Scientist: What is the target?

Colleague: It is a DUF397 domain-containing protein from Jiangella, possibly just one domain of it. The site spans several strands and the loops beside them.

Scientist: We start from a helical minibinder of 66 residues.

Target sequence: MTAADDRNADCQVKWCDETGSHAVHRKYLASVNGGIRGSGLVGVNVAQRVQPHSSVCVELTITTPWASTAGYLFAAPYVPDIAAALVDAASRARDLDGARRRKDDQHPPTA

Starting binder: MFKRHEEVMLEGFAKIKKKYPKEIEKVIKMKSEEEMKAMLKKMSPILSDDEYNIVGLYMKDKLEKQ

Computed backbone of the complex, before any changes:
Amino acid sequence: MTAADDRNADCQVKWCDETGSHAVHRKYLASVNGGIRGSGLVGVNVAQRVQPHSSVCVELTITTPWASTAGYLFAAPYVPDIAAALVDAASRARDLDGARRRKDDQHPPTA
Amino acid sequence: MFKRHEEVMLEGFAKIKKKYPKEIEKVIKMKSEEEMKAMLKKMSPILSDDEYNIVGLYMKDKLEKQ
Repeated sequence: MTAADDRNADCQVKWCDETGSHAVHRKYLASVNGGIRGSGLVGVNVAQRVQPHSSVCVELTITTPWASTAGYLFAAPYVPDIAAALVDAASRARDLDGARRRKDDQHPPTA
Repeated sequence: MFKRHEEVMLEGFAKIKKKYPKEIEKVIKMKSEEEMKAMLKKMSPILSDDEYNIVGLYMKDKLEKQ
């Protein structure tokens, strides 16, 4: 008994947050609101498939109100480039949305 | 629901309940998917995009646990 935990069967993998029987070892790191109606929550986890034995990787999940949760696994060495691309995409999206707003203000949509 | 999602969803739902107590008390008592979809549509104009996602996920989680 290494910790005062009343949960059913702790996972032997020390970083894993799962208890009981599970197909994937997970550490739940973040949950981020997508910020668009229906985009739900984006989860960021450390993950490792139990069977077959696999590398520890990064998992992204998308849980939306009316659809099944989708998930993808990424090898950890590739994640920094993915993160940089996401940051760049966000910057470009903000710039484009700013330009669209200025254009809409100049030529407001007709009713 | 994934553990971190549940924490975010429950925290956000509590904040929304403080803002719209009458509407959210109805959501808590709802059991049918049809009622929940109709209520989310009714509330949509007063909810922010973030709040919409939280209420919708509350409803999804509630339906899955029934």

How do they fit together?

Colleague: The binder's N-terminus and helix 1 lie against the target's strands, around Y28, S31 and T63. Helices 3 and 4 meet the target loops carrying R37 and W66. All structures and outcomes here are computed, and none has been checked by experiment.

Scientist: What does H5D do in binder helix 1?

Colleague: It is predicted to stabilize the complex greatly, and this variant becomes the parent. Histidine hydrogen-bonds to target S31, T61 and T63 and rests against S31, L41 and V42. Aspartate keeps the S31 and T63 bonds and the L41 contact. Binder F2 also reaches target T69, while binder R4 loses its bond to the Y28 backbone. A carboxylate may simply be a better partner for those hydroxyls.

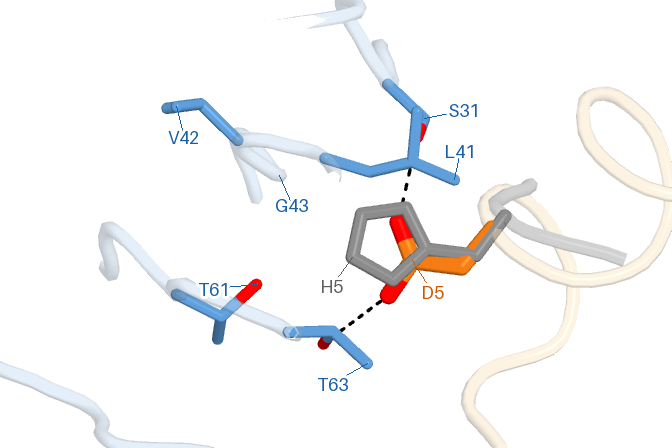
H5D is shown near target S31, L41, T61 and T63, with the old side chain gray, the new one orange and target residues blue. These views use one predicted model apiece and draw its polar contacts as dashes; some don't hold up in repeat predictions, and the text doesn't count them.

Scientist: How about F2A at the N-terminus, with K60L in helix 4?

Colleague: The variant falls far behind in the prediction. Phenylalanine covers target R26, Y28, T61 and T69, whereas alanine reaches only Y28. Lysine donates hydrogen bonds to the target backbone at T64 and A67, which leucine cannot do. Either loss could matter, and fresh contacts with target L29 and W66 evidently don't compensate.

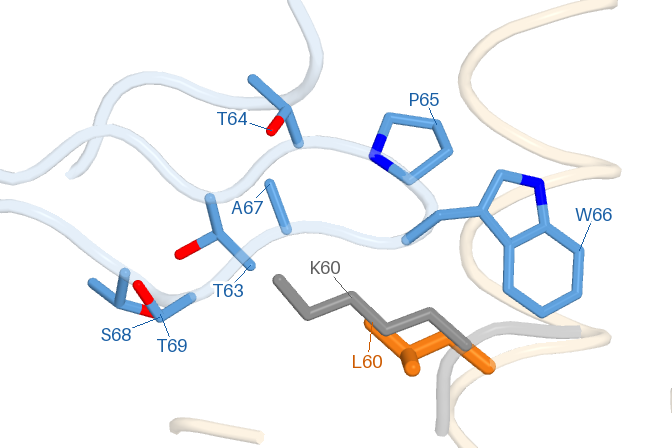
K60L is shown beside the target stretch from T63 to T69.

Scientist: And D5E, with E33V in helix 3?

Colleague: They are predicted to be harmless but bring no gain, so the parent stays. Glutamate keeps target S31 and L41 and trades the T63 bond for one to the G43 backbone, suggesting there is room for a longer acid. Binder position 33 has no lasting target contact in either form.

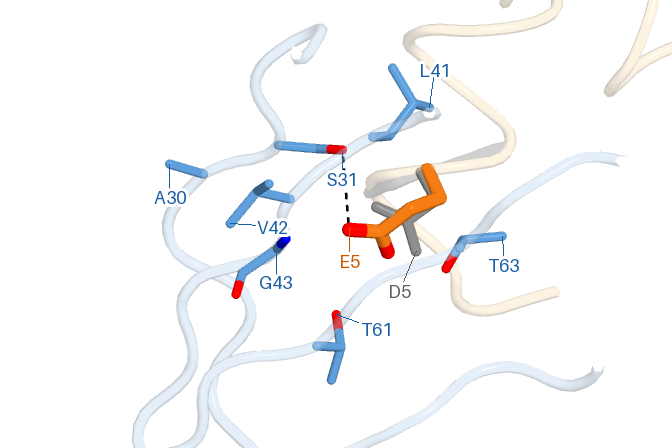
D5E is shown with target S31, L41, G43 and T63.

Scientist: What about L47E and S48L, in the loop before helix 4?

Colleague: They are predicted to destabilize the complex severely. In the parent, the L47 backbone hydrogen-bonds to target R37, and S48 only grazes it. The variant has no reliable predicted placement, so its contacts can't be read. Swapping greasy and polar side chains might upset the loop, but that is a guess.

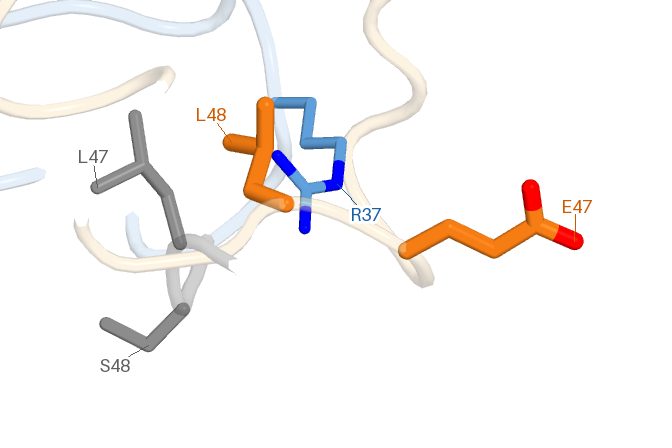
L47E and S48L are shown near target R37, with the variant superimposed on the parent's pose.

Scientist: Suppose we make R4H in helix 1 and D50E in helix 4.

Colleague: That comes out ahead in the prediction and becomes the parent. Arginine lies against target A30 and S31. Histidine does too, adding contact with Y28 and hydrogen bonds to N45 and the A30 backbone. Binder position 50 keeps its backbone bond and packing with target N33. The compact polar ring seems the likelier contributor, though the changes aren't separated.

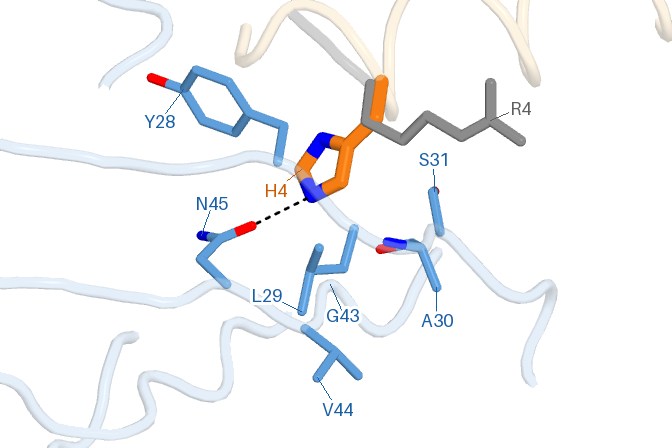
R4H is shown among target Y28, A30, S31 and N45.

Scientist: How do Y52M and N53L fare in helix 4?

Colleague: The pair is predicted to be very harmful. Asparagine hydrogen-bonds to target N33 and S39 and to the loop backbone at I36, G38, S39 and G40. Leucine has no polar group for that and merely leans on G40, L41 and P65. Methionine hardly reaches target R37, where tyrosine rests, and binder S44 and L47 lose their backbone bonds to that arginine.

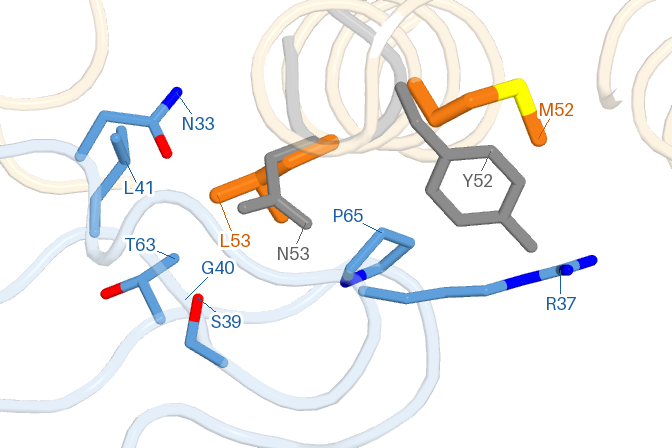
N53L and Y52M are shown with target N33, R37, S39, G40 and P65.

Scientist: And E50F with Y52F, on the same helix?

Colleague: The prediction puts it far behind the parent. F50 still touches target N33 but loses the backbone bond. F52 keeps target R37 and adds W66, while binder K37 leaves W66 and binder N53 loses its bonds to target S39. The polar network may be disturbed, though neither change can be singled out.

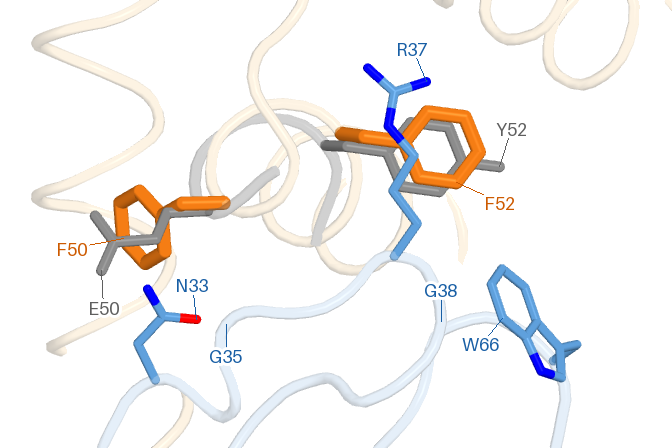
Y52F and E50F are shown near target N33, R37 and W66.

Scientist: What happens with K3P at the start of helix 1, plus Y52W?

Colleague: Together they are predicted to be helpful, and both enter the parent. Lysine only brushes target D17, whereas proline, which often suits a helix's first turn, sits against Y28. Tryptophan extends tyrosine's contact with target R37 to G38 and P65. Binder N53 loses its bond to the S39 backbone and binder L57 leaves G40, but the added packing plausibly outweighs that. Either change could be responsible.

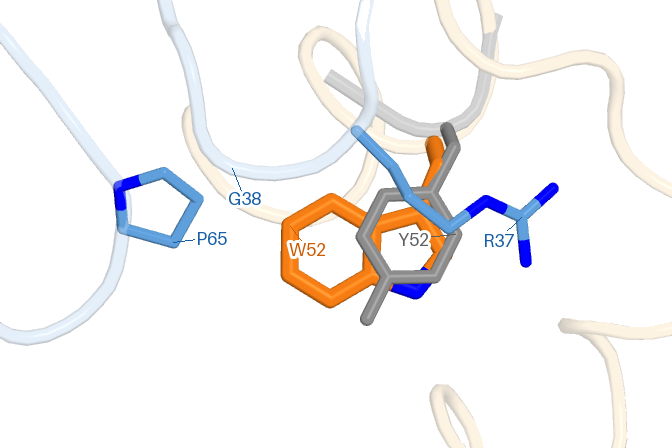
Y52W is shown beside target R37, G38 and P65.

Scientist: What does F2Y do alone?

Colleague: It is predicted to be harmless, with no advantage, and isn't kept. The ring still covers target R26, Y28 and T61, now also touching T69 and hydrogen-bonding to R26. That bond may only replace one with water.

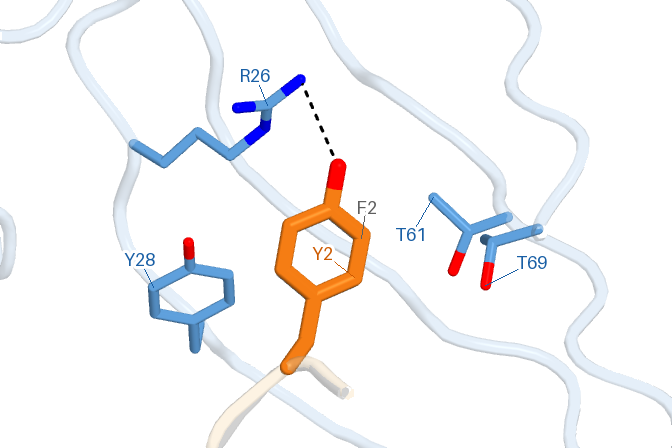
F2Y is shown with target R26, Y28, T61 and T69.

Scientist: And P3W together with L47W?

Colleague: They are predicted to destabilize the complex strongly. Binder position 3 still meets target Y28, and the backbone at 47 still bonds to target R37. The contacts don't explain this result.

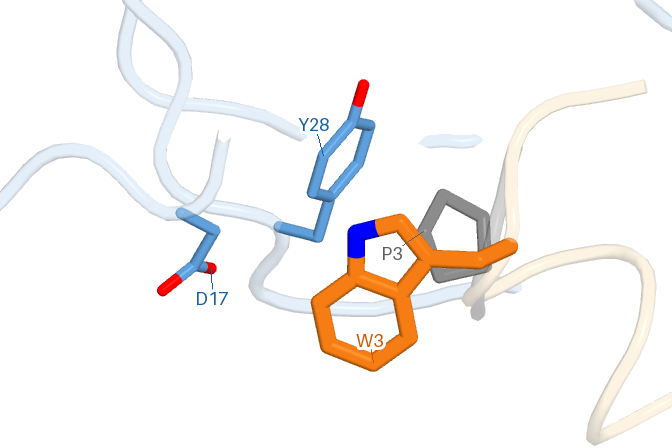
P3W is shown near target D17 and Y28.

Scientist: How does N53M fare by itself?

Colleague: It is predicted to be very harmful. Methionine touches target R37, G40 and P65, but asparagine's hydrogen bonds to N33, S39 and the loop backbone disappear, and binder W52 comes off P65. This isolates position 53. As with leucine, the likely problem is that a hydrophobic side chain leaves the loop's polar groups without a partner.

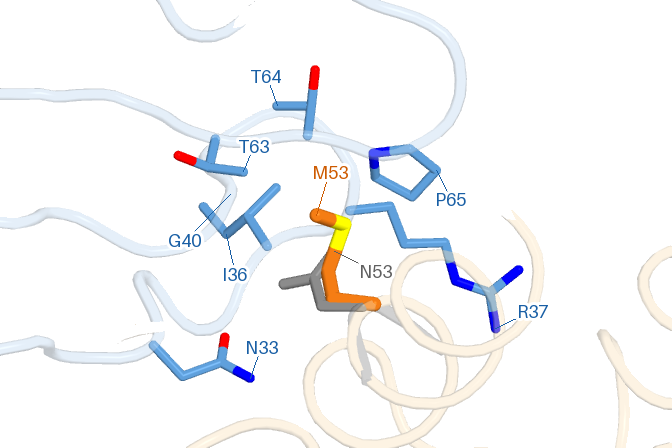
N53M is shown among target N33, I36, R37, G40 and P65.

Scientist: What about H4R with D5N?

Colleague: This variant comes out behind in the prediction. Arginine lies along target Y28 to S31 and bonds to the Y28 backbone, but gives up histidine's bonds to A30 and N45. Binder F2 also leaves target R26. Asparagine matches aspartate's contacts without the charge, so the cost could come from losing the ring, the acid or both.

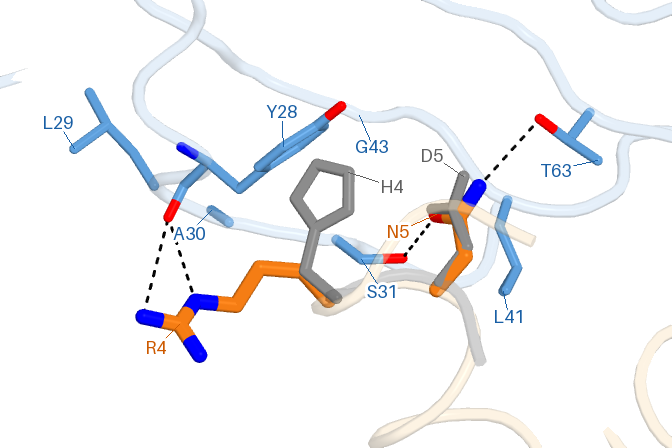
H4R and D5N are shown with target Y28, A30, S31, L41 and T63.

Scientist: And D5P with L47F?

Colleague: The prediction places them well behind the parent, a large loss. Proline touches target Y28 and S31 but cannot make aspartate's hydrogen bonds. The N-terminus appears to shift, as binder P3 bonds to target S31 through its backbone and binder F2 leaves R26, Y28 and T61. F47 also loses the backbone bond to target R37, so both regions are affected.

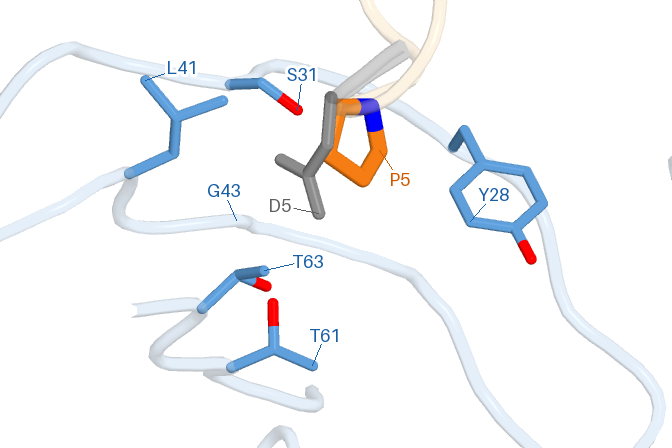
D5P is shown near target Y28, S31, L41 and T63.

Scientist: What comes of D5L with I54Q in helix 4?

Colleague: They are predicted to be severely harmful. No dependable pose emerges, so only the old contacts can guide us. Leucine cannot replace aspartate's bonds to target S31 and T63. Isoleucine scarcely meets target N33 and L41 and may instead support the binder's own fold.

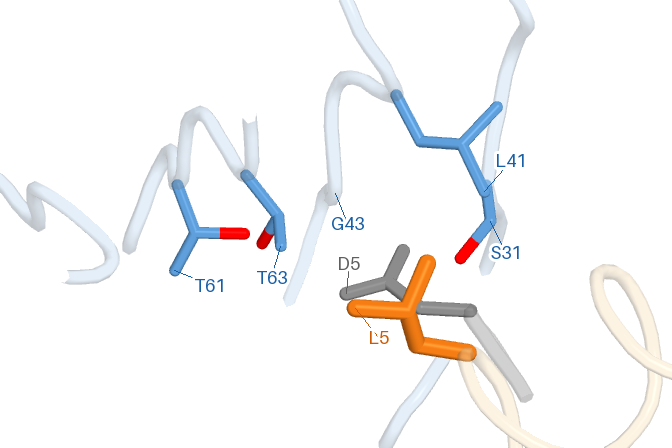
D5L is shown with target S31, L41, T61 and T63.

Scientist: How about F2Q and D5Q?

Colleague: A large destabilization is predicted. Q2 keeps target Y28 and bonds to N45, but loses the ring's contact with R26 and T61. Q5 bonds to target T61 and T63 instead of S31 and T63. New hydrogen bonds apparently don't make up for removing the ring and the charge together.

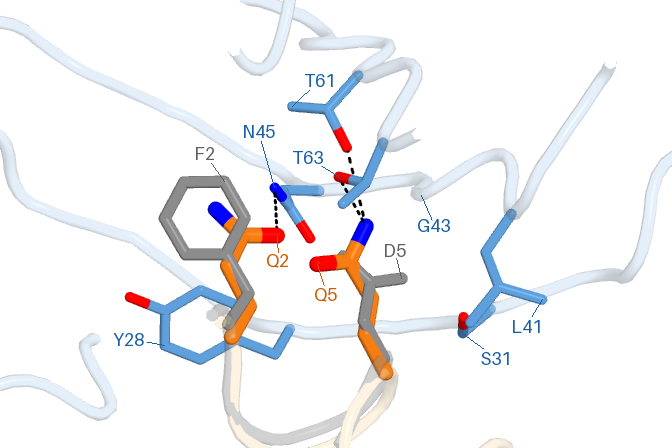
D5Q and F2Q are shown with target Y28, S31, N45, T61 and T63.

Scientist: What does K60R do?

Colleague: It comes out level in the prediction, so lysine stays. Arginine keeps the bonds to the target backbone at T64 and A67 and the contact with P65, adding a bond to T69. Either long, basic donor seems to serve.

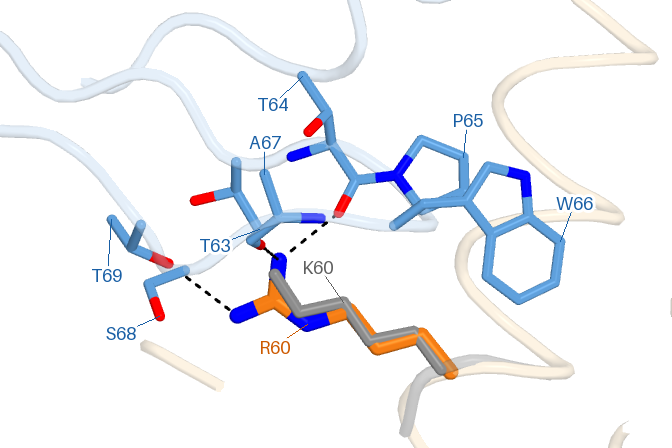
K60R is shown beside target T64, P65, A67 and T69.

Scientist: And E33R on the binder?

Colleague: The charge reversal is predicted to be harmless, without benefit, and isn't carried forward. In this parent, glutamate lies against target W66, and arginine does the same. Charge seems to matter little there.

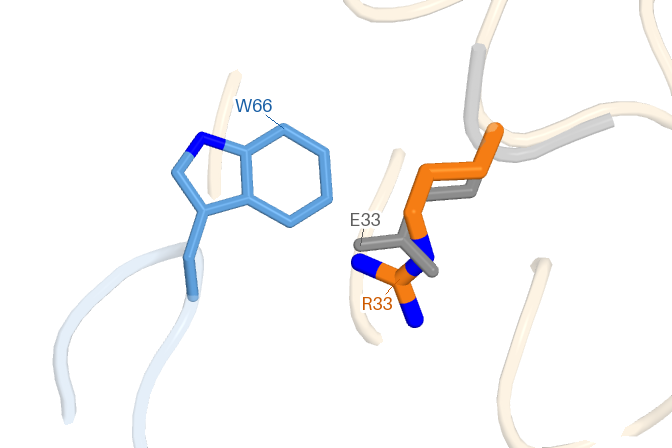
E33R is shown next to target W66.

Scientist: What about S44N in helix 3, with L47G?

Colleague: The pair is predicted to be harmful. Serine bonds to target R37 through both backbone and side chain, while asparagine only skims it. Glycine loses the backbone bond to R37 at position 47, perhaps by loosening the loop. Binder L40 gains contact with target P65, but the parent stands.

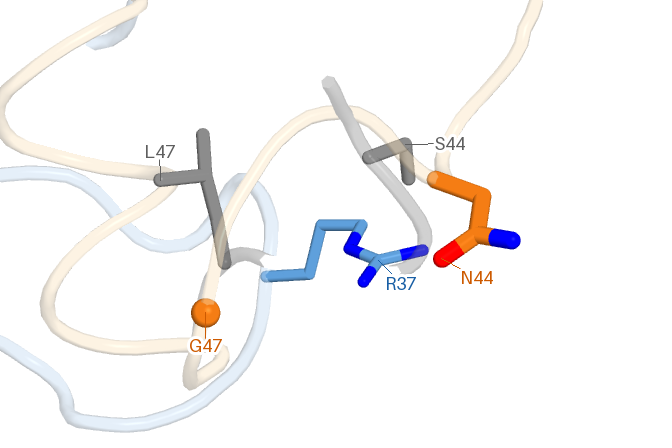
S44N and L47G are shown near target R37.

Scientist: Which design is best overall?

Colleague: The one carrying K3P, R4H, H5D, D50E and Y52W. It comes out far ahead of the start in the prediction, with a confidently modelled interface.

Final binder: MFPHDEEVMLEGFAKIKKKYPKEIEKVIKMKSEEEMKAMLKKMSPILSDEEWNIVGLYMKDKLEKQ

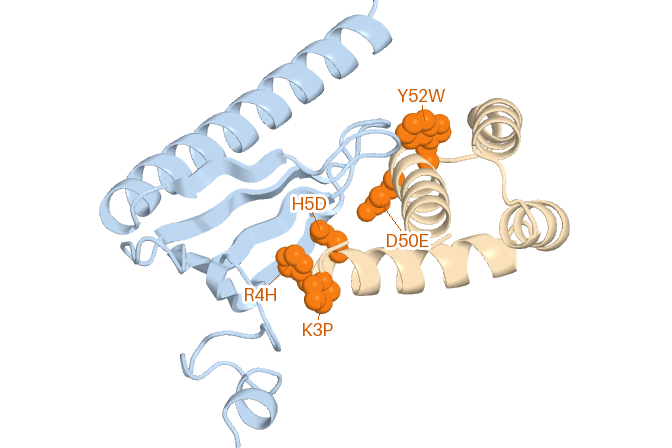
The final complex is shown with the target pale blue, the binder pale orange and side chains differing from the start as orange spheres.

Scientist: So what does this target want from a binder?

Colleague: Along the strands, the predictions favor an aromatic ring at binder position 2, over target R26, Y28 and T61, and an acid at 5, beside target S31 and T63. Proline at 3 and histidine at 4 fit between them, though each arrived with another change.

At the loops, they favor asparagine at binder position 53, bonding to target N33, S39 and the nearby backbone. The best design also surrounds target R37 with serine at 44, the backbone of leucine 47, a salt bridge from aspartate 49 and tryptophan at 52. Lysine or arginine at 60 suits the target backbone at T64 and A67, while binder position 33 is tolerant.

They disfavor hydrophobic replacements at 53. Every variant that removes the ring at 2, drops the acid at 5 or replaces leucine 47 also falls behind, although each carries a second change. Above all, the predictions favor keeping the polar anchors and adding packing only where it leaves them largely intact.